Engineer: The target is a translation elongation factor EFTu-like domain-containing protein: MESWEEEIGQVDHFYSHAHIAGIWLKNGKLKLGDRVHIKGHTTDFEETVTSMQVEHMDVREAKPGMHVGIPVHDKVREHDRVFIIHQ

The starting binder is a nanobody: EVQLVESGGGLVQAGGSLRLSCAASGFISGRSWFYWYRQAPGKQRVVVASIRGFGVTTYSNSVKGRFTISRDNAKNTVYLQMNSLKPEDTAVYYCARVVVTWFGAKEHWGQGTQVTVSS

A model of the two together, with the target as the first chain:
């Protein structure tokens, strides 16, 4: 089966010391183990969501409307678009 | 206020081992993310290892298999066991605590502990 992508939110902050993307979820649910594709002017990479925090708390899933921190292996910028990859 | 104090650094011959400790004081959630960084002379500070929620740990490729991060929540202490040390591991090692909030992230840093690996 071919993979497809669903846009779920955008980056609203990058915490450069710890390499954490702050993501505002607009649509969809994000869960541990999901693969995401982060795309922007200077950004184009995939990341498996290995950890998530919402308001100091480790969570296994995040819902629309939440601000979610996830570790990323490369730099992201404000307004980069975040897609979940469905397989 | 959270304070982090690193200890356990020193001079060691190549092939040796050291265990670094990062003692945290003040209020610490057991769910905080902890990182070890290192900064070699003239280079940027880089992540070496992290320990996060649900037992997740990560390591840079240069230390994977040689270093182990762990935590003791009862003592509010994070450890970095460093084995098979090489001269290129020479650096100041920093412990950092990160929490993500609704309005951003907070980072707390220690002052660092020197590790010097001689040939």
């Amino acid at each position: 089966m071919e993979s497809w992508e669903e846009e779920i939110g955008q980056v609203d902050h990058f915490y450069s010391h710890a390499h954490i993307a702050g993501i505002w979820l607009k649509n969809g649910k994000l869960k541990l183990g999901d693969r995401v594709h982060i795309k922007g002017h200077t950004t184009d990479f995939e990341e498996t969501v290995t950890s998530m925090q919402v308001e100091h708390m480790d969570v296994r899933e995040a819902k629309p409307g939440m601000h979610v921190g996830i570790p990323v292996h490369d730099k992201v910028r404000e307004h980069d678009r975040v897609f979940i990859i469905h397989q | 206020e959270v304070q982090l104090v690193e200890s356990g650094g020193g001079l060691v011959q190549a092939g040796g081992s050291l265990r670094l400790s990062c003692a945290a004081s003040g209020f610490i959630s057991g769910r905080s993310w902890f990182y070890w960084y290192r900064q070699a002379p003239g280079k940027q500070r880089v992540v070496v290892a992290s320990i996060r929620g649900f037992g997740v740990t990560t390591y840079s490729n240069s230390v994977k298999g040689r270093f182990t991060i762990s935590r003791d929540n009862a003592k509010n202490t994070v450890y970095l066991q460093m084995n098979s040390l090489k001269p290129e591991d020479t650096a100041v090692y920093y412990c950092a605590r990160v929490v993500v909030t609704w309005f951003g992230a907070k980072e707390h840093w220690g002052q660092g502990t020197q590790v010097t690996v001689s040939s």

Where does it sit?

Analyst: Across target strands carrying Y15, I20, H67 and P71, and loops including H17, A18 and T50 through R60. Numbering is sequential along each chain, without an antibody scheme. Every structure and effect here is computed rather than measured.

Engineer: What does G53K/V56Y in CDR2 do?

Analyst: The modelled interaction gets weaker. Binder G53 originally grazes target D58, and binder V56 grazes target T50 and S51. Larger residues may crowd that edge, but the mutant has no reliable pose to show it.

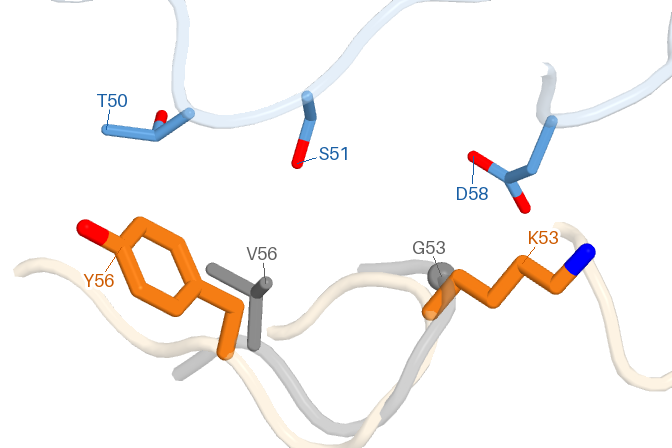
G53K/V56Y near target T50, S51 and D58, with old side chains gray, new ones orange and target residues blue. Each close-up shows one of several predicted models, with close polar atoms joined by dashes; a bond that most other predictions lack is treated as absent in the text.

Engineer: And R31S in CDR1?

Analyst: The modelled interface improves, making this the running best. Serine keeps the backbone hydrogen bond to target Q53, adds bonds to H56 and D58, and lies against M57 and D58. A small polar residue apparently fits this loop more closely than arginine.

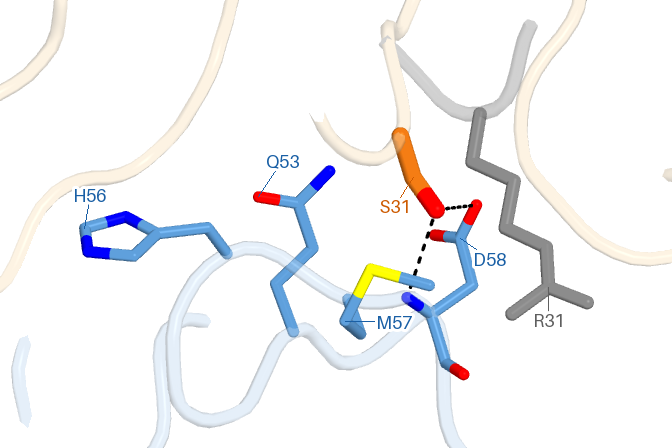
R31S with target Q53, H56, M57 and D58.

Engineer: What about V99S/W102G in CDR3?

Analyst: The modelled interaction gets stronger, and both changes carry forward. Valine only brushes target Q53, whereas serine hydrogen-bonds to H56. Glycine gives up tryptophan's packing against target H67, which binder F103 takes over. Neither change can be credited alone.

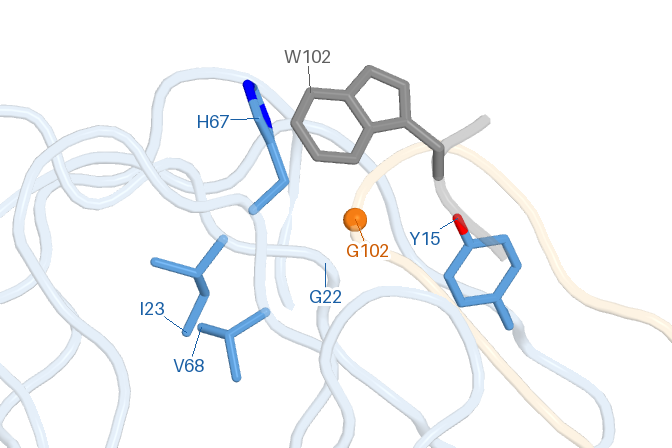
W102G near target Y15, G22 and H67, with the old binder laid onto the new pose.

Engineer: How does S31T/T101P fare?

Analyst: The modelled interface deteriorates. Threonine still hydrogen-bonds to the target loop but loses M57, while proline keeps target H56 and loses E55. Either loss, or proline's constrained backbone, could be responsible.

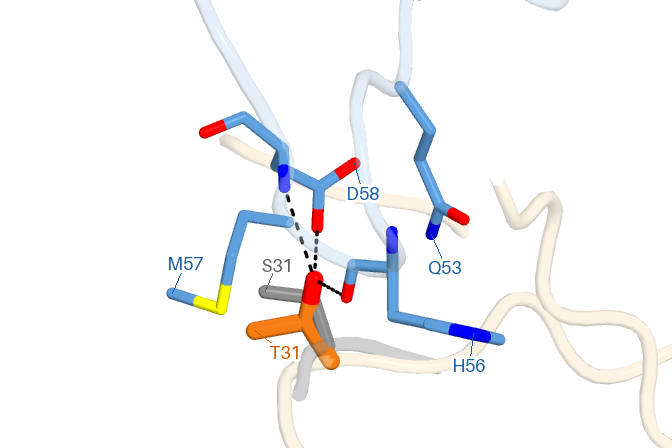
S31T with target Q53, H56, M57 and D58.

Engineer: And S99R/V100N?

Analyst: The modelled interaction is about level, so the running best stands. Arginine rests against target H56 without serine's hydrogen bond. Asparagine trades valine's packing against target I20 and G69 for hydrogen bonds to Q53 and the G69 backbone. Gains and losses may cancel.

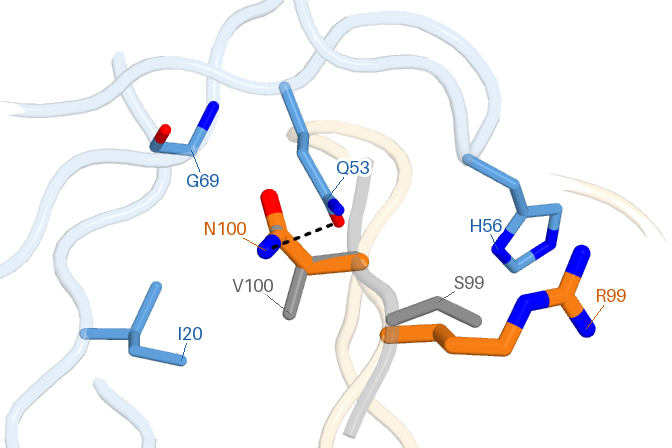
S99R/V100N with target I20, Q53, H56 and G69.

Engineer: What happens with G30S/V100W?

Analyst: The modelled interface holds steady, and neither is kept. Serine just reaches target D58, where glycine has no lasting contact. Tryptophan preserves valine's backbone bonding to target Q53 and H56 and spreads onto H13, G22 and V68, without evident benefit.

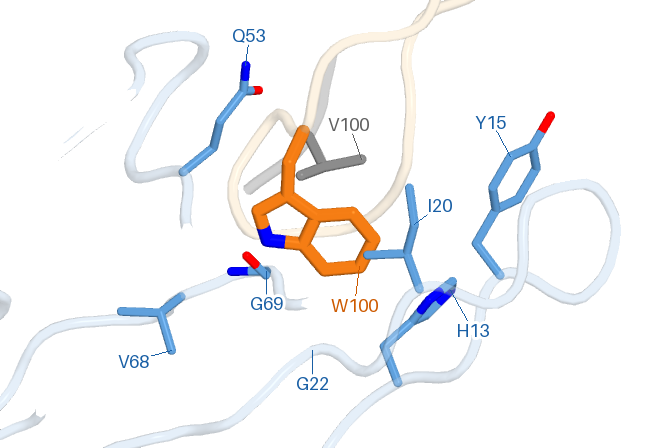
V100W with target H13, I20, G22, Q53, V68 and G69.

Engineer: And G102S alone?

Analyst: It leaves the modelled interaction much the same, so glycine stays. In place of glycine's glancing contacts, serine hydrogen-bonds to target E55 and meets H67, but binder F103 loses its own contact with that histidine.

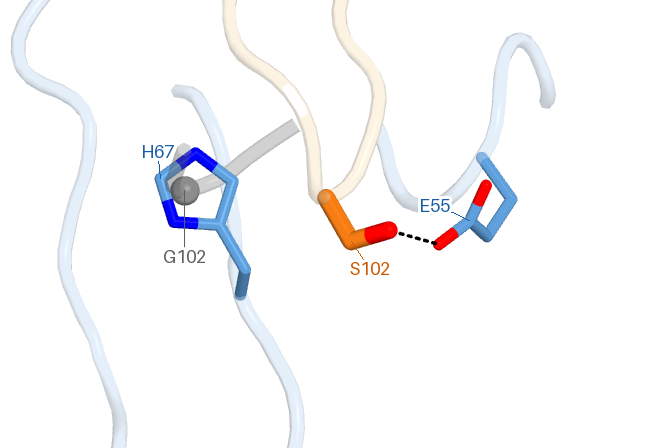
G102S near target E55 and H67, with the old binder laid onto the new pose.

Engineer: What does K106D in CDR3 do?

Analyst: It makes the modelled interaction stronger and joins the running best. Lysine lies against target H56, which aspartate hardly reaches, so contacts don't explain the gain. Removing positive charge may help.

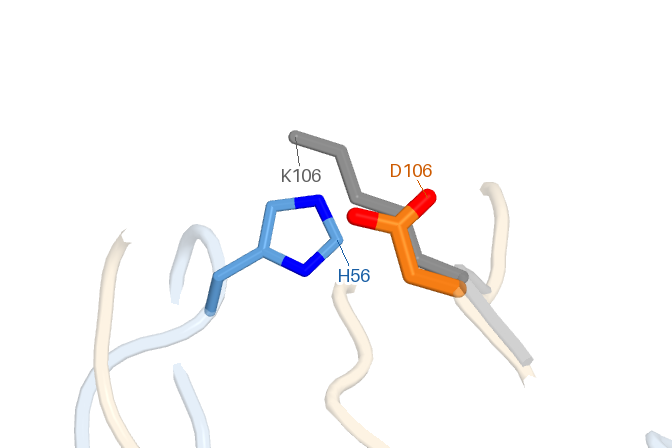
K106D beside target H56.

Engineer: How about S99N?

Analyst: The modelled interface deteriorates sharply. Asparagine still touches target H56 but lacks serine's hydrogen bond. Binder S31 also loses its backbone bond to that histidine, while binder V100 and T101 lose packing against target Q53 and E55, respectively. The disturbance seems to spread along the loop, despite some gains elsewhere.

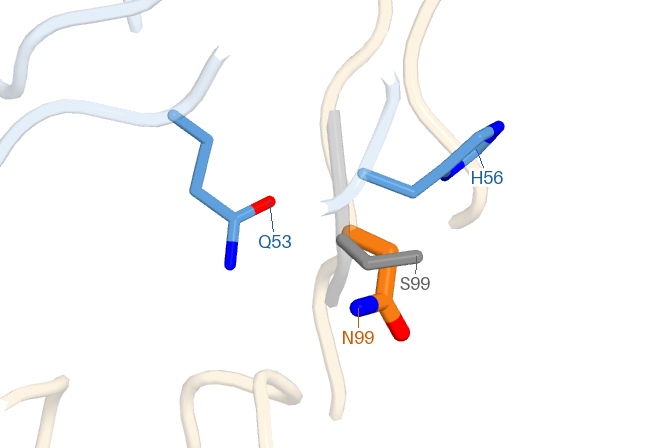
S99N with target Q53 and H56.

Engineer: And S99Q?

Analyst: The modelled interaction gets weaker. Glutamine bonds to the backbone of target H56, but binder S31 again loses its backbone bond there, and binder T101 loses target E55. Serine probably suits the local geometry better than either amide. Size alone is an unlikely explanation, since arginine is tolerated alongside V100N.

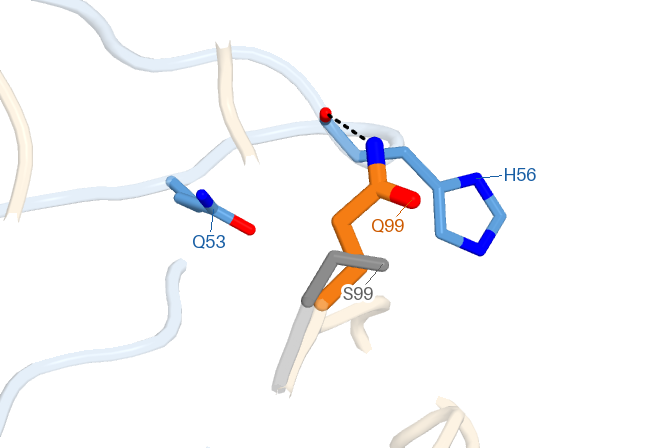
S99Q with target Q53 and H56.

Engineer: What comes of R52L/V100I, spanning CDR2 and CDR3?

Analyst: No real shift in the modelled interaction, so neither carries forward. Leucine retains arginine's packing against target S51 and P71 without its hydrogen bonds to T50 and S51. A new bond from the binder's G53 backbone to target S51 may compensate. Isoleucine keeps target I20, exchanging packing against Q53 and G69 for Y15.

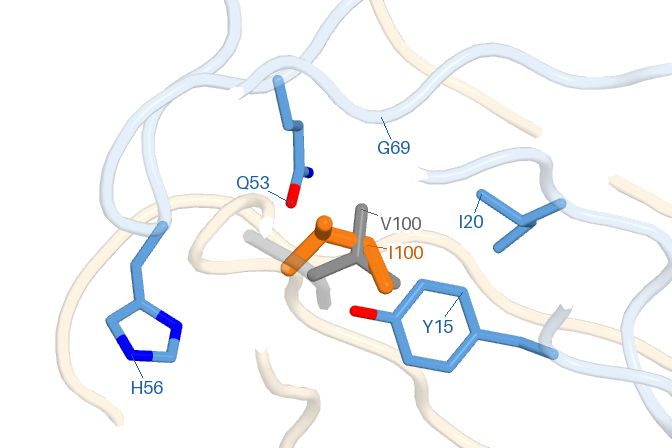
V100I with target Y15, I20, Q53, H56 and G69.

Engineer: And V100S?

Analyst: The modelled interface fares about the same, and valine stays. Serine gives up packing against target I20, Q53 and G69, yet its backbone still bonds to Q53 and H56. That suggests this position works mainly through its backbone.

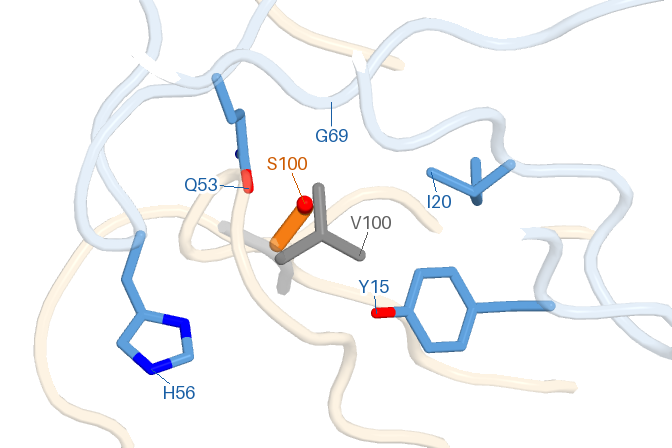
V100S with target Y15, I20, Q53, H56 and G69.

Engineer: What about F103S/A105F in CDR3?

Analyst: The modelled interaction is essentially unchanged, as is the running best. Serine still meets target H67 but loses phenylalanine's backbone bond to Y15. At binder position 105, either residue rests on that tyrosine, so neither contact appears to require a ring.

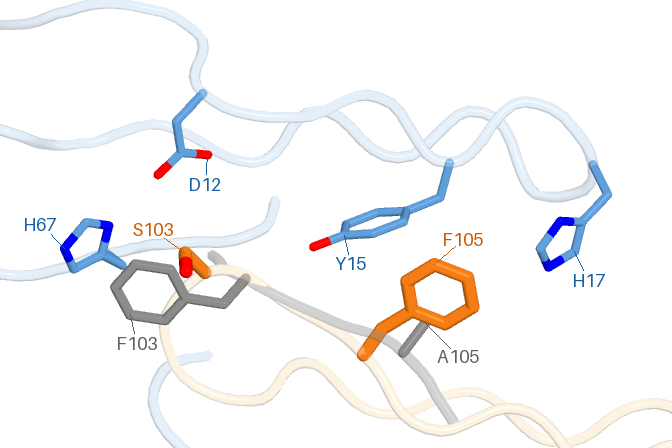
F103S/A105F with target D12, Y15, H17 and H67.

Engineer: And F54N/D106G?

Analyst: The modelled interaction gets far weaker, and the mutant cannot be placed reliably. In the running best, CDR2's F54 covers target L32, D58, V59 and R60, while binder D106 only skims target H56. Losing the aromatic packing is a plausible cause, though glycine could also loosen CDR3.

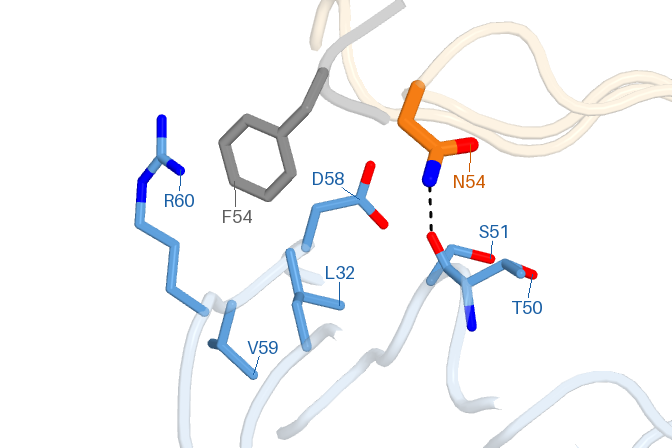
F54N with target L32, D58, V59 and R60.

Engineer: What does D106A do?

Analyst: The modelled interface comes out about even, so aspartate remains. Alanine makes no persistent contact, and binder S99 loses packing against target H56. The earlier gain therefore seems to come from removing lysine more than from adding an acid.

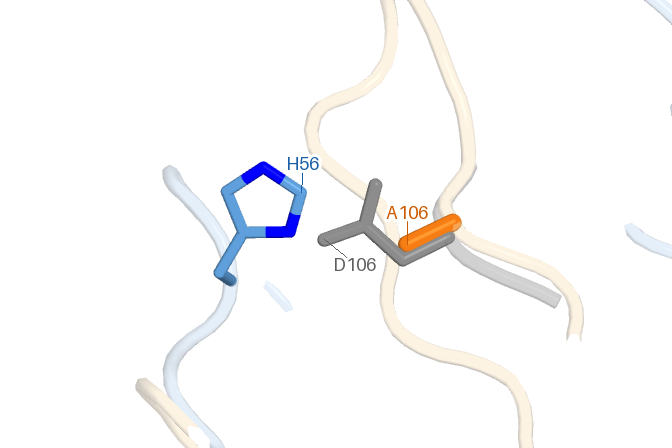
D106A beside target H56.

Engineer: And G102L?

Analyst: With leucine, the modelled interface deteriorates. It settles against target H67 in place of glycine's scattered light contacts, while binder S99, T101 and F103 lose contacts with target H56, E55 and Y15, respectively. Since serine is tolerated, bulk here probably displaces the neighbours.

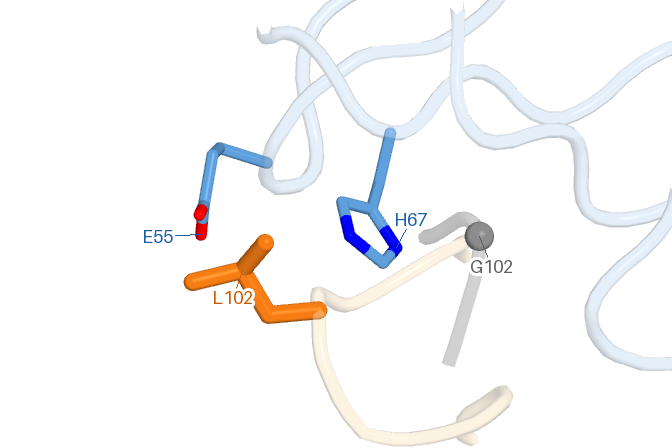
G102L near target E55 and H67, with the old binder laid onto the new pose.

Engineer: How does R52A/T101S fare?

Analyst: The modelled interface improves, giving a new running best. Alanine gives up arginine's hydrogen bonds and packing, only grazing target S51. Serine keeps threonine's contacts with target E55 and H56. The binder's G53 backbone now bonds to target S51, and binder Y35 to the target's A18 backbone, though some other contacts disappear. Smaller side chains may let the loops settle differently, but neither change is isolated.

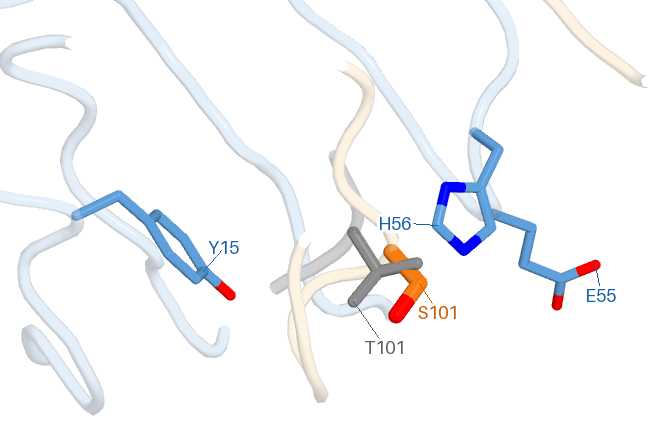
T101S with target Y15, E55 and H56.

Engineer: Which design ranks best overall?

Analyst: The one carrying R31S/R52A/V99S/T101S/W102G/K106D: EVQLVESGGGLVQAGGSLRLSCAASGFISGSSWFYWYRQAPGKQRVVVASIAGFGVTTYSNSVKGRFTISRDNAKNTVYLQMNSLKPEDTAVYYCARVSVSGFGADEHWGQGTQVTVSS

Its modelled interaction is far stronger than the start's, and its interface is confidently predicted.

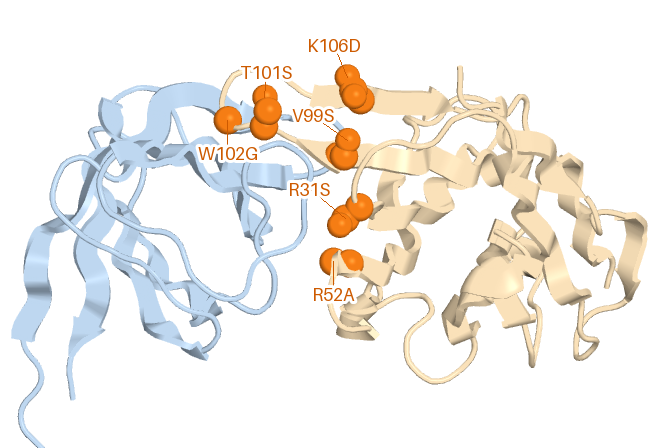
The final complex, with the target pale blue, the binder pale orange and side chains that differ from the start as orange spheres.

Engineer: So what does this target want from a binder?

Analyst: The predictions favor small polar residues against the target loop from Q53 to D58, particularly serine at binder positions 31 and 99. Aromatic residues surround them: binder W33 on target I20 and P71, binder F54 on target L32 and V59, and binder Y35, Y37 and W109 around target H17 and A18. Binder position 100 supplies backbone hydrogen bonds and tolerates varied side chains.

Elsewhere on the binder, they favor glycine or serine at 102, aspartate or alanine over lysine at 106, and A52 together with S101. They argue against amides at 99, bulk at 102, and the pairs G53K/V56Y, S31T/T101P and F54N/D106G.